The target is ArsD, the arsenical resistance operon trans-acting repressor from Bacillaceae; the chain shown may be one domain of it.

Target sequence: MKNKVEIFDPALCCPTGVCGTDVNPELTKIARLVSVLSGMGYDVKRYNLAQEAMHFSTNPDVIKLMDTEGVESLPAVVVDGELVFSGRYPTITEFAQWFEMEDSELREKMKTPKKTLNML

Starting binder, a minibinder of 70 residues: GSASEEEIRALIAALREVIRQIINIIRRAAAAADDDDDDDADEEIRKILRGSIRLLRILYKEIKKKLDDA

Co-folded model of the target and the binder:
């Protein structure tokens, strides 16, 4: 079982996936996925290049990636200190494998009750 | 376009953050040298500084490329 997943986001990355009126489905999915996994007690972190540069500066694998492939190589995905891939976000299946849970369990947690609003 | 401008602006924000980090690291190193003879702390500061300078060069190169292409 893996213990920590760190995702190094590009500078132009809205952490919720909603930037003003723009909605990026891939970004909203990873934001939800990280939120769900963190709520289950798993260690999943995201760092934005524009605001959390220290995490980039202190990771030689991420620096080497950016130096050789440019900033367009982000996001970079680091699992237990190992850069496993870049250029895309992890899938539900990949997270389930890393944390040794059932795909179906994680997929079920990803289903958001759209009608659960407080009527205030 | 406006998408290219937003990318350049975001990269400039990242560049400014790295510059701030470098200035803070230098200030901390100066304070540590005055009060402390700890070689391990000096090596950690140097590692962080090297990574920050490398990131600065990466960001500068990318910003220049995007400005030249714009």
């Amino acid at each position: 079982m893996k213990n920590k997943v760190e995702i190094f986001d590009p500078a132009l990355c809205c952490p919720t996936g909603v930037c003003g009126t723009d909605v990026n489905p891939e970004l909203t999915k990873i934001a939800r996925l990280v939120s769900v996994l963190s709520g289950m007690g798993y260690d999943v972190k995201r760092y934005n290049l524009a605001q959390e540069a220290m995490h980039f500066s202190t990771n030689p694998d991420v620096i080497k990636l950016m130096d050789t492939e440019g900033v367009e190589s982000l996001p970079a995905v680091v699992v237990d200190g190992e850069l496993v891939f870049s250029g895309r976000y992890p899938t539900i299946t990949e997270f389930a494998q890393w944390f040794e849970m059932e795909d179906s369990e994680l997929r079920e947690k990803m289903k958001t009750p759209k009608k659960t609003l407080n009527m205030l | 376009g406006s998408a290219s401008e937003e990318e350049i602006r975001a990269l400039i924000a990242a560049l400014r953050e790295v510059i701030r980090q470098i200035i803070n690291i230098i200030r901390r190193a100066a304070a540590a040298a005055d009060d402390d003879d700890d070689d391990d702390a000096d090596e950690e500061i140097r590692k962080i500084l090297r990574g920050s300078i490398r990131l600065l060069r990466i960001l500068y190169k990318e910003i220049k490329k995007k400005l030249d292409d714009a």

Every structure and every binding outcome discussed here is computed; none of it has been measured.

## Trial 1: I25L

If I25L were adopted, would it be worth keeping for binding purposes? The residue sits in the binder's helix 1, and the template is the starting design.

Result: Not especially; predicted binding barely changes, and the template stays as it is.

Neither binder side chain, Ile25 or Leu25, makes a steady contact with the target. The replacement also trades one greasy side chain for another of the same size. Probably there is simply little here for the target to notice.

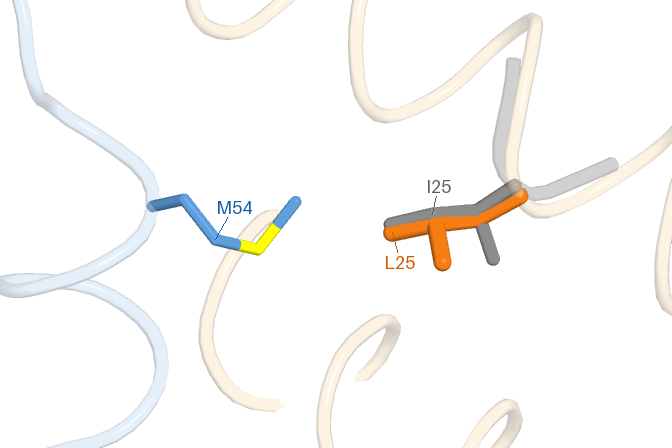
I25L in close-up, with the old side chain in gray, the new one in orange and the target's Met54 in blue. Here and below, any dashes link polar atoms that lie close in one sampled model; a bond that most other predictions lack is treated as absent in the text.

## Trial 2: L55F

How does L55F alter the way the binder recognises the target? Position 55 lies in the binder's helix 2.

Result: Predicted recognition worsens, so the template keeps its leucine.

Leu55 of the binder packs against Leu49, Ile63 and Met66 of the target. Phe55 holds on to Leu49 and Met66 and adds Ala53, Phe56 and Ser57, but it gives up Ile63. Changes appear elsewhere too: binder Lys61 gains a salt bridge with target Asp67, while Gln21 loses its hydrogen bond to the backbone of Met54, and Ala10 and Ala14 each lose a neighbour. A larger aromatic ring may fit this pocket less comfortably than leucine, even though it touches more residues.

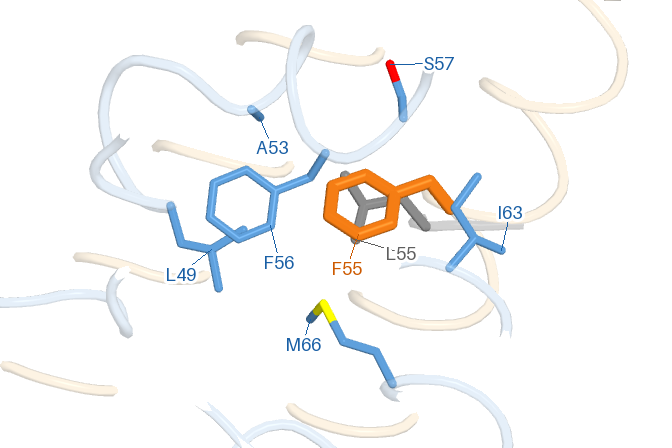
L55F in close-up, with target residues Leu49, Ala53, Phe56, Ser57, Ile63 and Met66.

## Trial 3: A14L

Will A14L let the binder engage the target more strongly? This is a small residue in helix 1 of the binder.

Result: No, far less strongly, by prediction; the replacement is dropped.

In the template, Ala14 rests against the target's Leu49 and Ala50. With Leu14, the modelling no longer settles on a trustworthy placement of the binder, so no new contacts can be read. The likely trouble is bulk: leucine is much larger than alanine, and this spot may have no room for it.

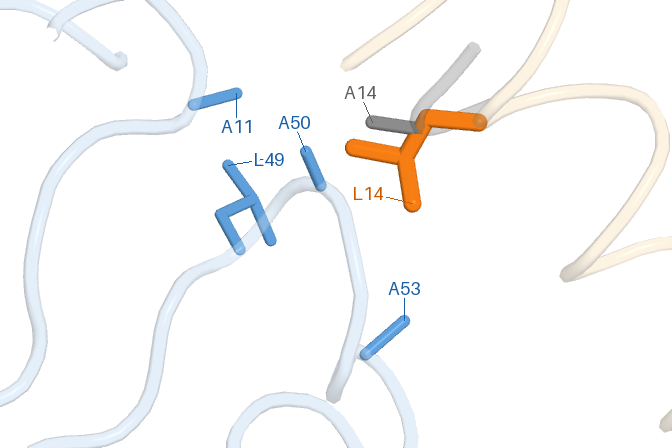
A14L in close-up, with target residues Ala11, Leu49, Ala50 and Ala53.

## Trial 4: I26L

If I26L were adopted, would it be worth keeping for binding purposes? Position 26 is next door to the residue of the first trial, in helix 1.

Result: Not really; the computed binding is about the same, and the template is unchanged.

Here too, neither the old nor the new side chain has a steady contact with the target. Two contacts appear elsewhere, binder Glu6 with target Leu12 and binder Leu55 with target Ser57, but they bring no predicted gain.

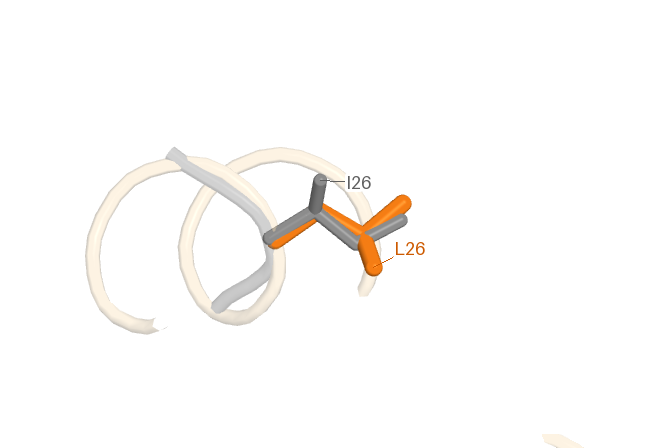
I26L in close-up; no target residue is close enough to be drawn.

## Trial 5: E62K

How does E62K alter the way the binder recognises the target? Glu62, in the binder's helix 2, is acidic; lysine is basic.

Result: Recognition is predicted to worsen, and the template keeps Glu62.

Glu62 packs on the target's Val71 but also sits near Glu72, a residue of the same charge. Lys62 keeps Val71 and forms a salt bridge with Glu72, which looks like a repair on paper. Yet binder Ala10 loses target Leu12 and binder Ile48 loses target Met54, while Leu11 and Leu55 pick up contacts with Ala11 and Ser57. The contacts do not fully explain the decline, but they do show that a new salt bridge is no guarantee of a better prediction.

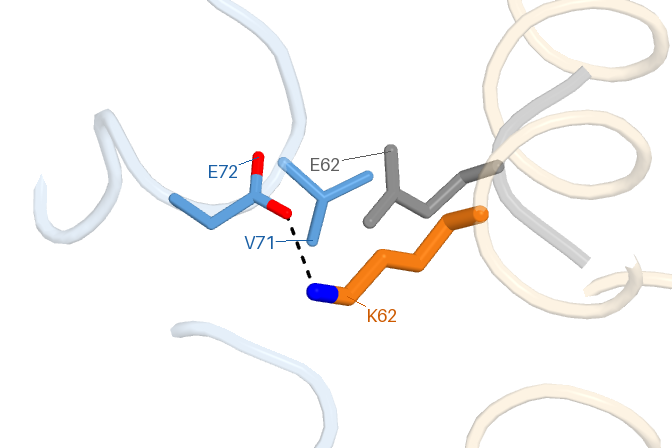
E62K in close-up, with target residues Val71 and Glu72.

## Trial 6: R54K

Will R54K let the binder engage the target more strongly? Both side chains at this helix 2 position are positively charged.

Result: No, about as strongly, as far as the model can tell; the template does not change.

Arg54 of the binder packs on the target's Ile63 and forms a salt bridge with Asp67. Lys54 retains the Ile63 contact, but the salt bridge is no longer seen. Since the predicted outcome holds level, that one charge pair probably carries little of the binding by itself.

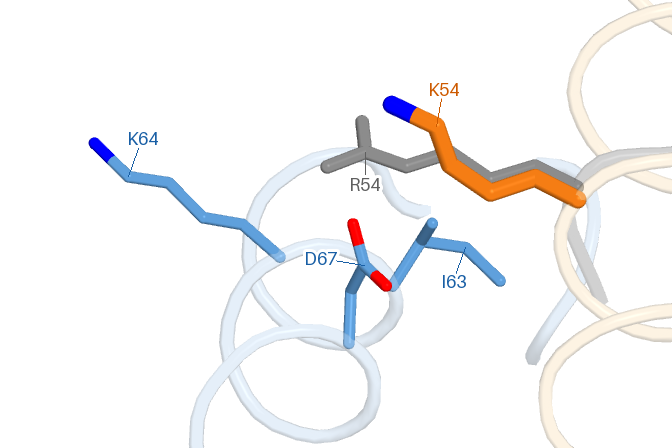
R54K in close-up, with target residues Ile63, Lys64 and Asp67.

## Trial 7: L55I + E62Q

If L55I + E62Q were adopted, would the pair be worth keeping for binding purposes? Both positions are in helix 2 of the binder.

Result: No, predicted binding declines with the pair, and neither replacement is carried forward.

Ile55 keeps the target's Ile63 but trades Leu49 and Met66 for Phe56 and Ser57. Gln62 still packs on Val71, and the like charge near Glu72 is gone. The shift at position 55 may matter, since a branched side chain reaches differently from leucine, but the two replacements arrive together and the blame cannot be divided.

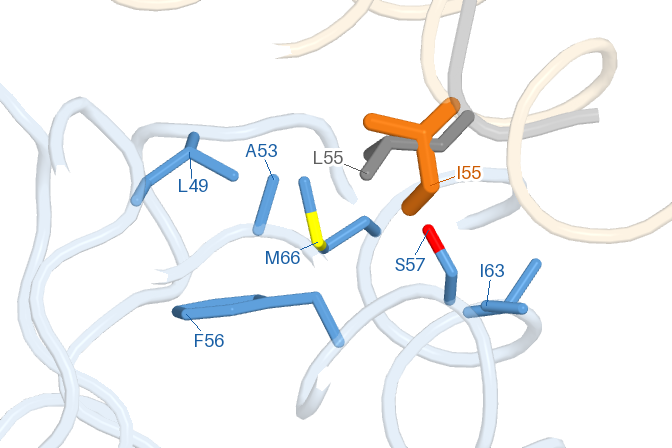
L55I in close-up, with target residues Leu49, Ala53, Phe56, Ser57, Ile63 and Met66.

## Trial 8: E62A

How does E62A alter the way the binder recognises the target? Position 62 returns, this time with a small, uncharged side chain.

Result: Recognition improves, by prediction, and the template now carries Ala62.

Ala62 keeps the contact with the target's Val71, and the acidic group that stood close to Glu72 is gone. Losing that repulsion may help, but the lysine variant lost it too and fared worse. The inference that fits both is that this spot prefers a side chain that is small as well as neutral.

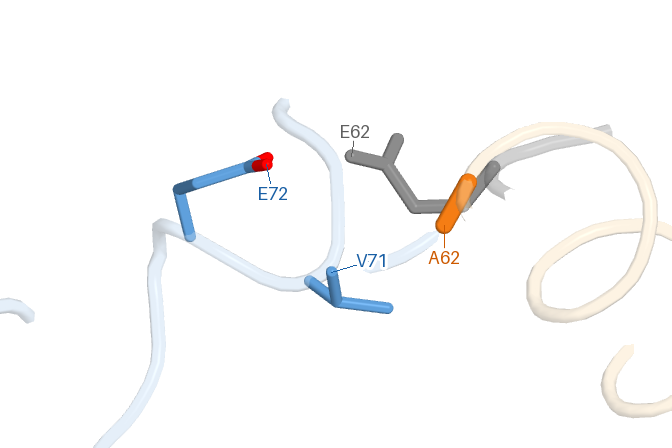
E62A in close-up, with target residues Val71 and Glu72.

## Trial 9: A10S + I58T

Will A10S + I58T let the binder engage the target more strongly? One replacement is in helix 1, the other in helix 2, and both bring in a hydroxyl group.

Result: No, far less strongly, according to the model; the template keeps Ala10 and Ile58.

Ala10 touches Ala11 and Leu12 of the target, whereas Ser10 touches only Ala11. Ile58 packs on Met66 and Asp67, whereas Thr58 packs on Met66 and Gly70. Both new side chains are more polar, which may suit these partly greasy surroundings poorly. Which of the two does the greater harm remains open.

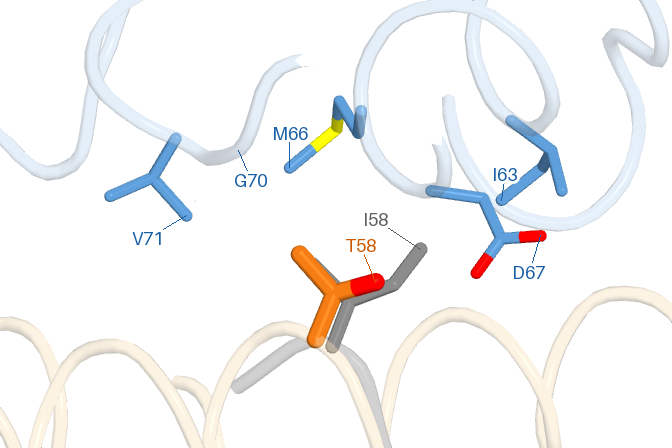
I58T in close-up, with target residues Ile63, Met66, Asp67, Gly70 and Val71.

## Trial 10: E6A + A62Y

If E6A + A62Y were adopted, would the pair be worth keeping for binding purposes? The first is near the start of helix 1, and the second puts a large aromatic ring at position 62.

Result: No, binding is expected to decline with the pair, and the template stands.

Glu6 packs on the target's Leu12; Ala6 has no steady contact. Tyr62 keeps Val71 and adds Glu72. Meanwhile the binder's Ala10, Ala14 and Ile48 lose their contacts with Leu12, Ala50 and Met54 respectively, though Leu11 gains Ala11 and Leu55 gains Ser57. A bulky ring at 62 may be unwelcome, but the loss at position 6 is mixed in with it.

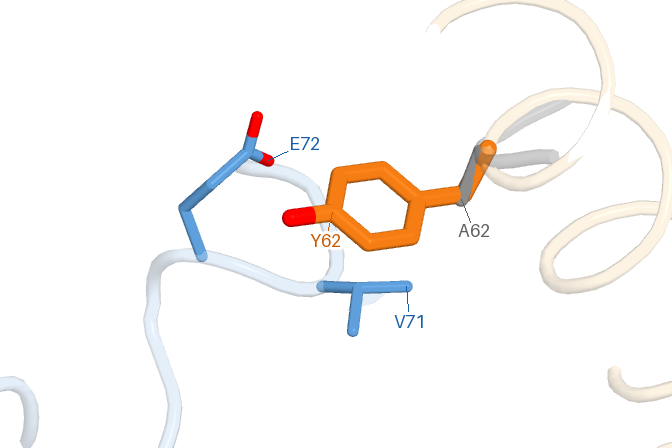
A62Y in close-up, with target residues Val71 and Glu72.

## Trial 11: E17T

How does E17T alter the way the binder recognises the target? Position 17 is midway along helix 1, and the replacement removes a negative charge.

Result: Predicted recognition improves, and Thr17 joins Ala62 in the template.

Glu17 makes only light contact with Ala50, Gln51 and Ala53 of the target. Thr17 forms a hydrogen bond to the backbone of Ala50. A small polar side chain seems to find a definite partner where the longer acidic one does not, and that is a plausible source of the gain.

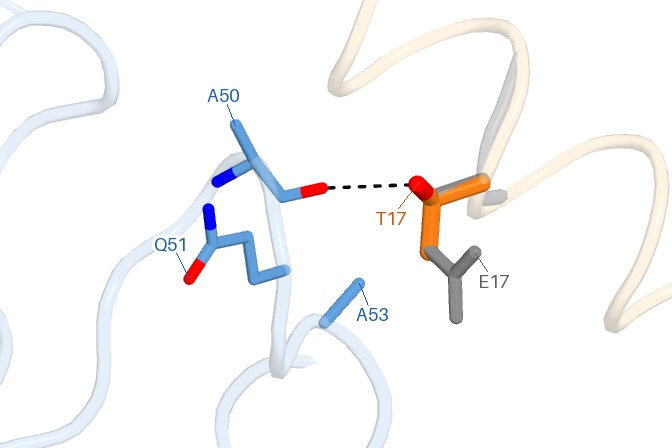
E17T in close-up, with target residues Ala50, Gln51 and Ala53.

## Trial 12: Q21D + I48M

Will Q21D + I48M let the binder engage the target more strongly? Position 21 is in helix 1 and position 48 in helix 2; both face the same part of the target.

Result: Yes, more strongly, by prediction, and both replacements enter the template.

The local contacts would not suggest it. Gln21 packs on the target's Met54 and hydrogen-bonds to that residue's backbone and to Ser57; Asp21 keeps only the packing. Ile48 packs on Met54 and Thr58, while Met48 merely grazes them. Gains appear elsewhere: binder Thr17 reaches Ala53, Ile25 reaches Met54, and Arg54 packs on Asp67. These may compensate, but the contacts do not settle the matter, and the two replacements cannot be credited separately.

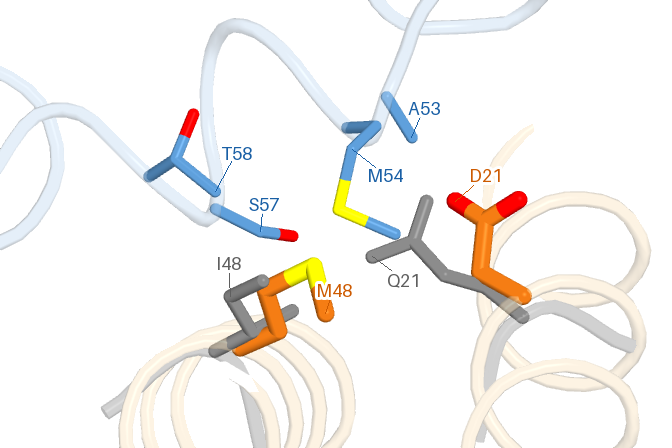
Q21D and I48M in close-up, with target residues Ala53, Met54, Ser57 and Thr58.

## Trial 13: A10N

If A10N were adopted, would it be worth keeping for binding purposes? Position 10 now receives a polar side chain on its own.

Result: Not especially; the model sees hardly any change in binding, and Ala10 stays.

Asn10 keeps Ala10's contacts with Ala11 and Leu12 of the target and adds a hydrogen bond to the backbone of Ala11. Thr17 also gains Gln51. Against that, binder residues Glu6, Ala14 and Leu59 lose their contacts with Leu12, Ala50 and Leu49. Gains and losses may roughly cancel.

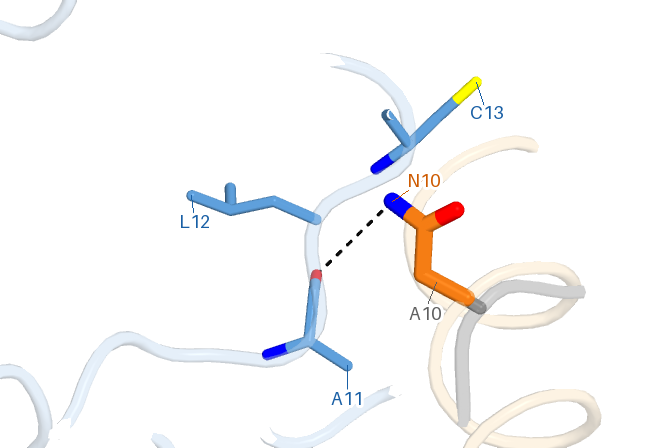
A10N in close-up, with target residues Ala11, Leu12 and Cys13.

## Trial 14: E6R + A13M

How does E6R + A13M alter the way the binder recognises the target? Both are in helix 1: one reverses a charge, the other lengthens a greasy side chain.

Result: Recognition is essentially unchanged in the prediction, and the template is kept.

Arg6 packs on the target's Leu12 just as Glu6 does. Ala13 lightly touches Ala50, and Met13 lightly touches Ala50 and Gln51. With contacts so similar, a level outcome is unsurprising.

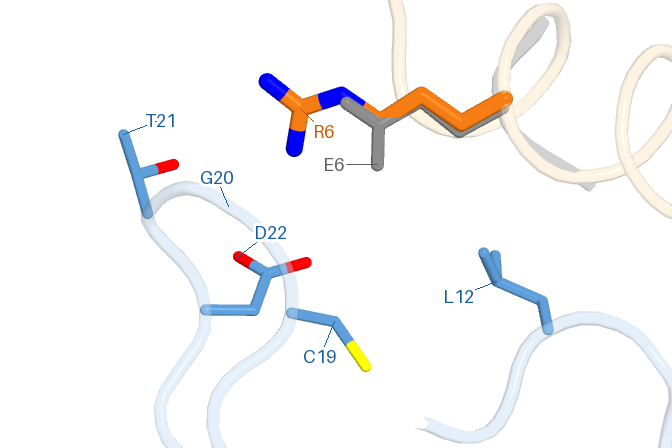
E6R in close-up, with target residues Leu12, Cys19, Gly20, Thr21 and Asp22.

## Trial 15: A13M

Will A13M, now without its partner, let the binder engage the target more strongly?

Result: No, about as strongly, the model suggests; Ala13 remains.

Both Ala13 and Met13 make only a glancing contact with the target's Ala50. The extra length of methionine finds nothing new to hold, so this position is probably at the edge of the interface.

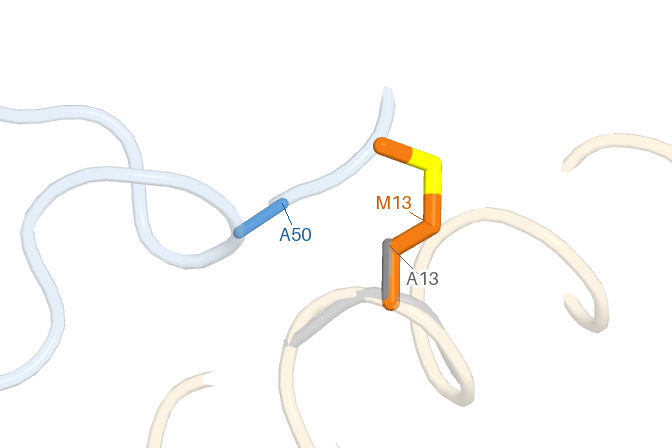
A13M in close-up, with the target's Ala50.

## Trial 16: L59I + D69L

If L59I + D69L were adopted, would the pair be worth keeping for binding purposes? Both replacements fall late in the binder chain, the first of them in helix 2.

Result: Not especially; computed binding stays about level, and the template does not move.

Ile59 packs on the target's Leu49 as Leu59 does, and position 69 has no steady target contact with either side chain. Binder Thr17 swaps packing on Ala53 for packing on Ala50. One greasy side chain seems able to stand in for the other at 59.

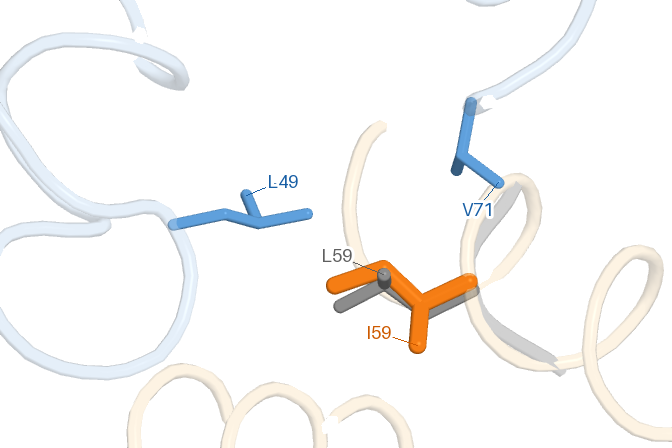
L59I in close-up, with target residues Leu49 and Val71.

## Trial 17: L11P

How does L11P alter the way the binder recognises the target? The replacement puts a proline within helix 1.

Result: Recognition worsens, by prediction, and Leu11 is retained.

Leu11 packs on the target's Val71; Pro11 only brushes Ala11. Binder Glu6 and Ala14 also lose Leu12 and Ala50, though Thr17 gains Gln51. Proline fits poorly inside a helix, so the damage may come from the backbone as well as from the lost contact.

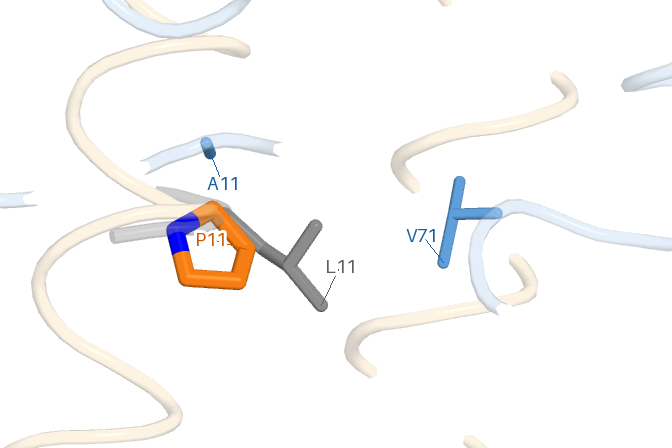
L11P in close-up, with target residues Ala11 and Val71.

## The design that stands

The best design overall is the template left by Q21D + I48M. It carries E62A + E17T + Q21D + I48M, and its predicted binding is far better than that of the starting design.

Final sequence: GSASEEEIRALIAALRTVIRDIINIIRRAAAAADDDDDDDADEEIRKMLRGSIRLLRILYKAIKKKLDDA

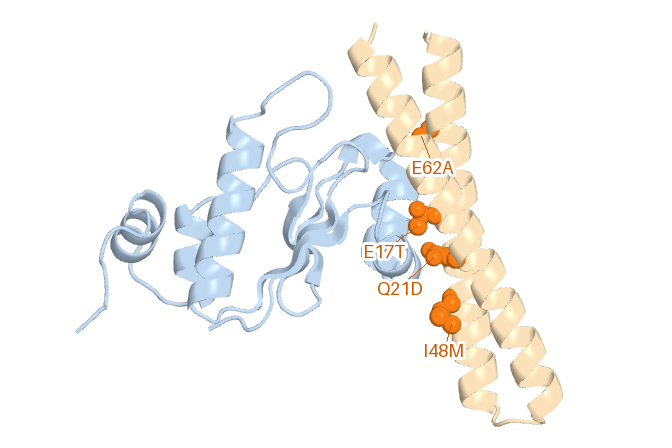
The whole final complex, with the target in pale blue, the binder in pale orange and the side chains that differ from the start as orange spheres.

## What this target wants from a binder

What, then, do the predictions favor? First, a greasy strip along helix 2. Leu55 meets the target's Leu49, Ser57, Ile63 and Met66, and leucine is favored there: phenylalanine does worse alone, and isoleucine does worse in a pair. Ile58 is best left greasy, though the evidence for that comes from a joint variant. Position 59 appears to accept leucine or isoleucine against Leu49.

Second, small side chains where the helices come close. Ala14 sits against Leu49 and Ala50, and leucine there is strongly disfavored. At position 62, beside Val71 and Glu72, alanine is favored over glutamate, and lysine does worse even with its salt bridge. Glutamine and tyrosine also do poorly, but each comes with a second replacement.

Third, a modest polar group at position 17, where threonine reaches the backbone of Ala50. Asp21 with Met48 is favored as a pair, for reasons the contacts leave open.

Leu11 deserves to stay, and proline is best kept out of that helix. Position 10 tolerates asparagine, while serine has been tried only in a poor pair. Arginine or lysine serves at 54, and positions 13, 25 and 26 have little influence in the variants tried. The predictions advise against adding bulk at tight spots, and against counting contacts or salt bridges as if each one were a gain.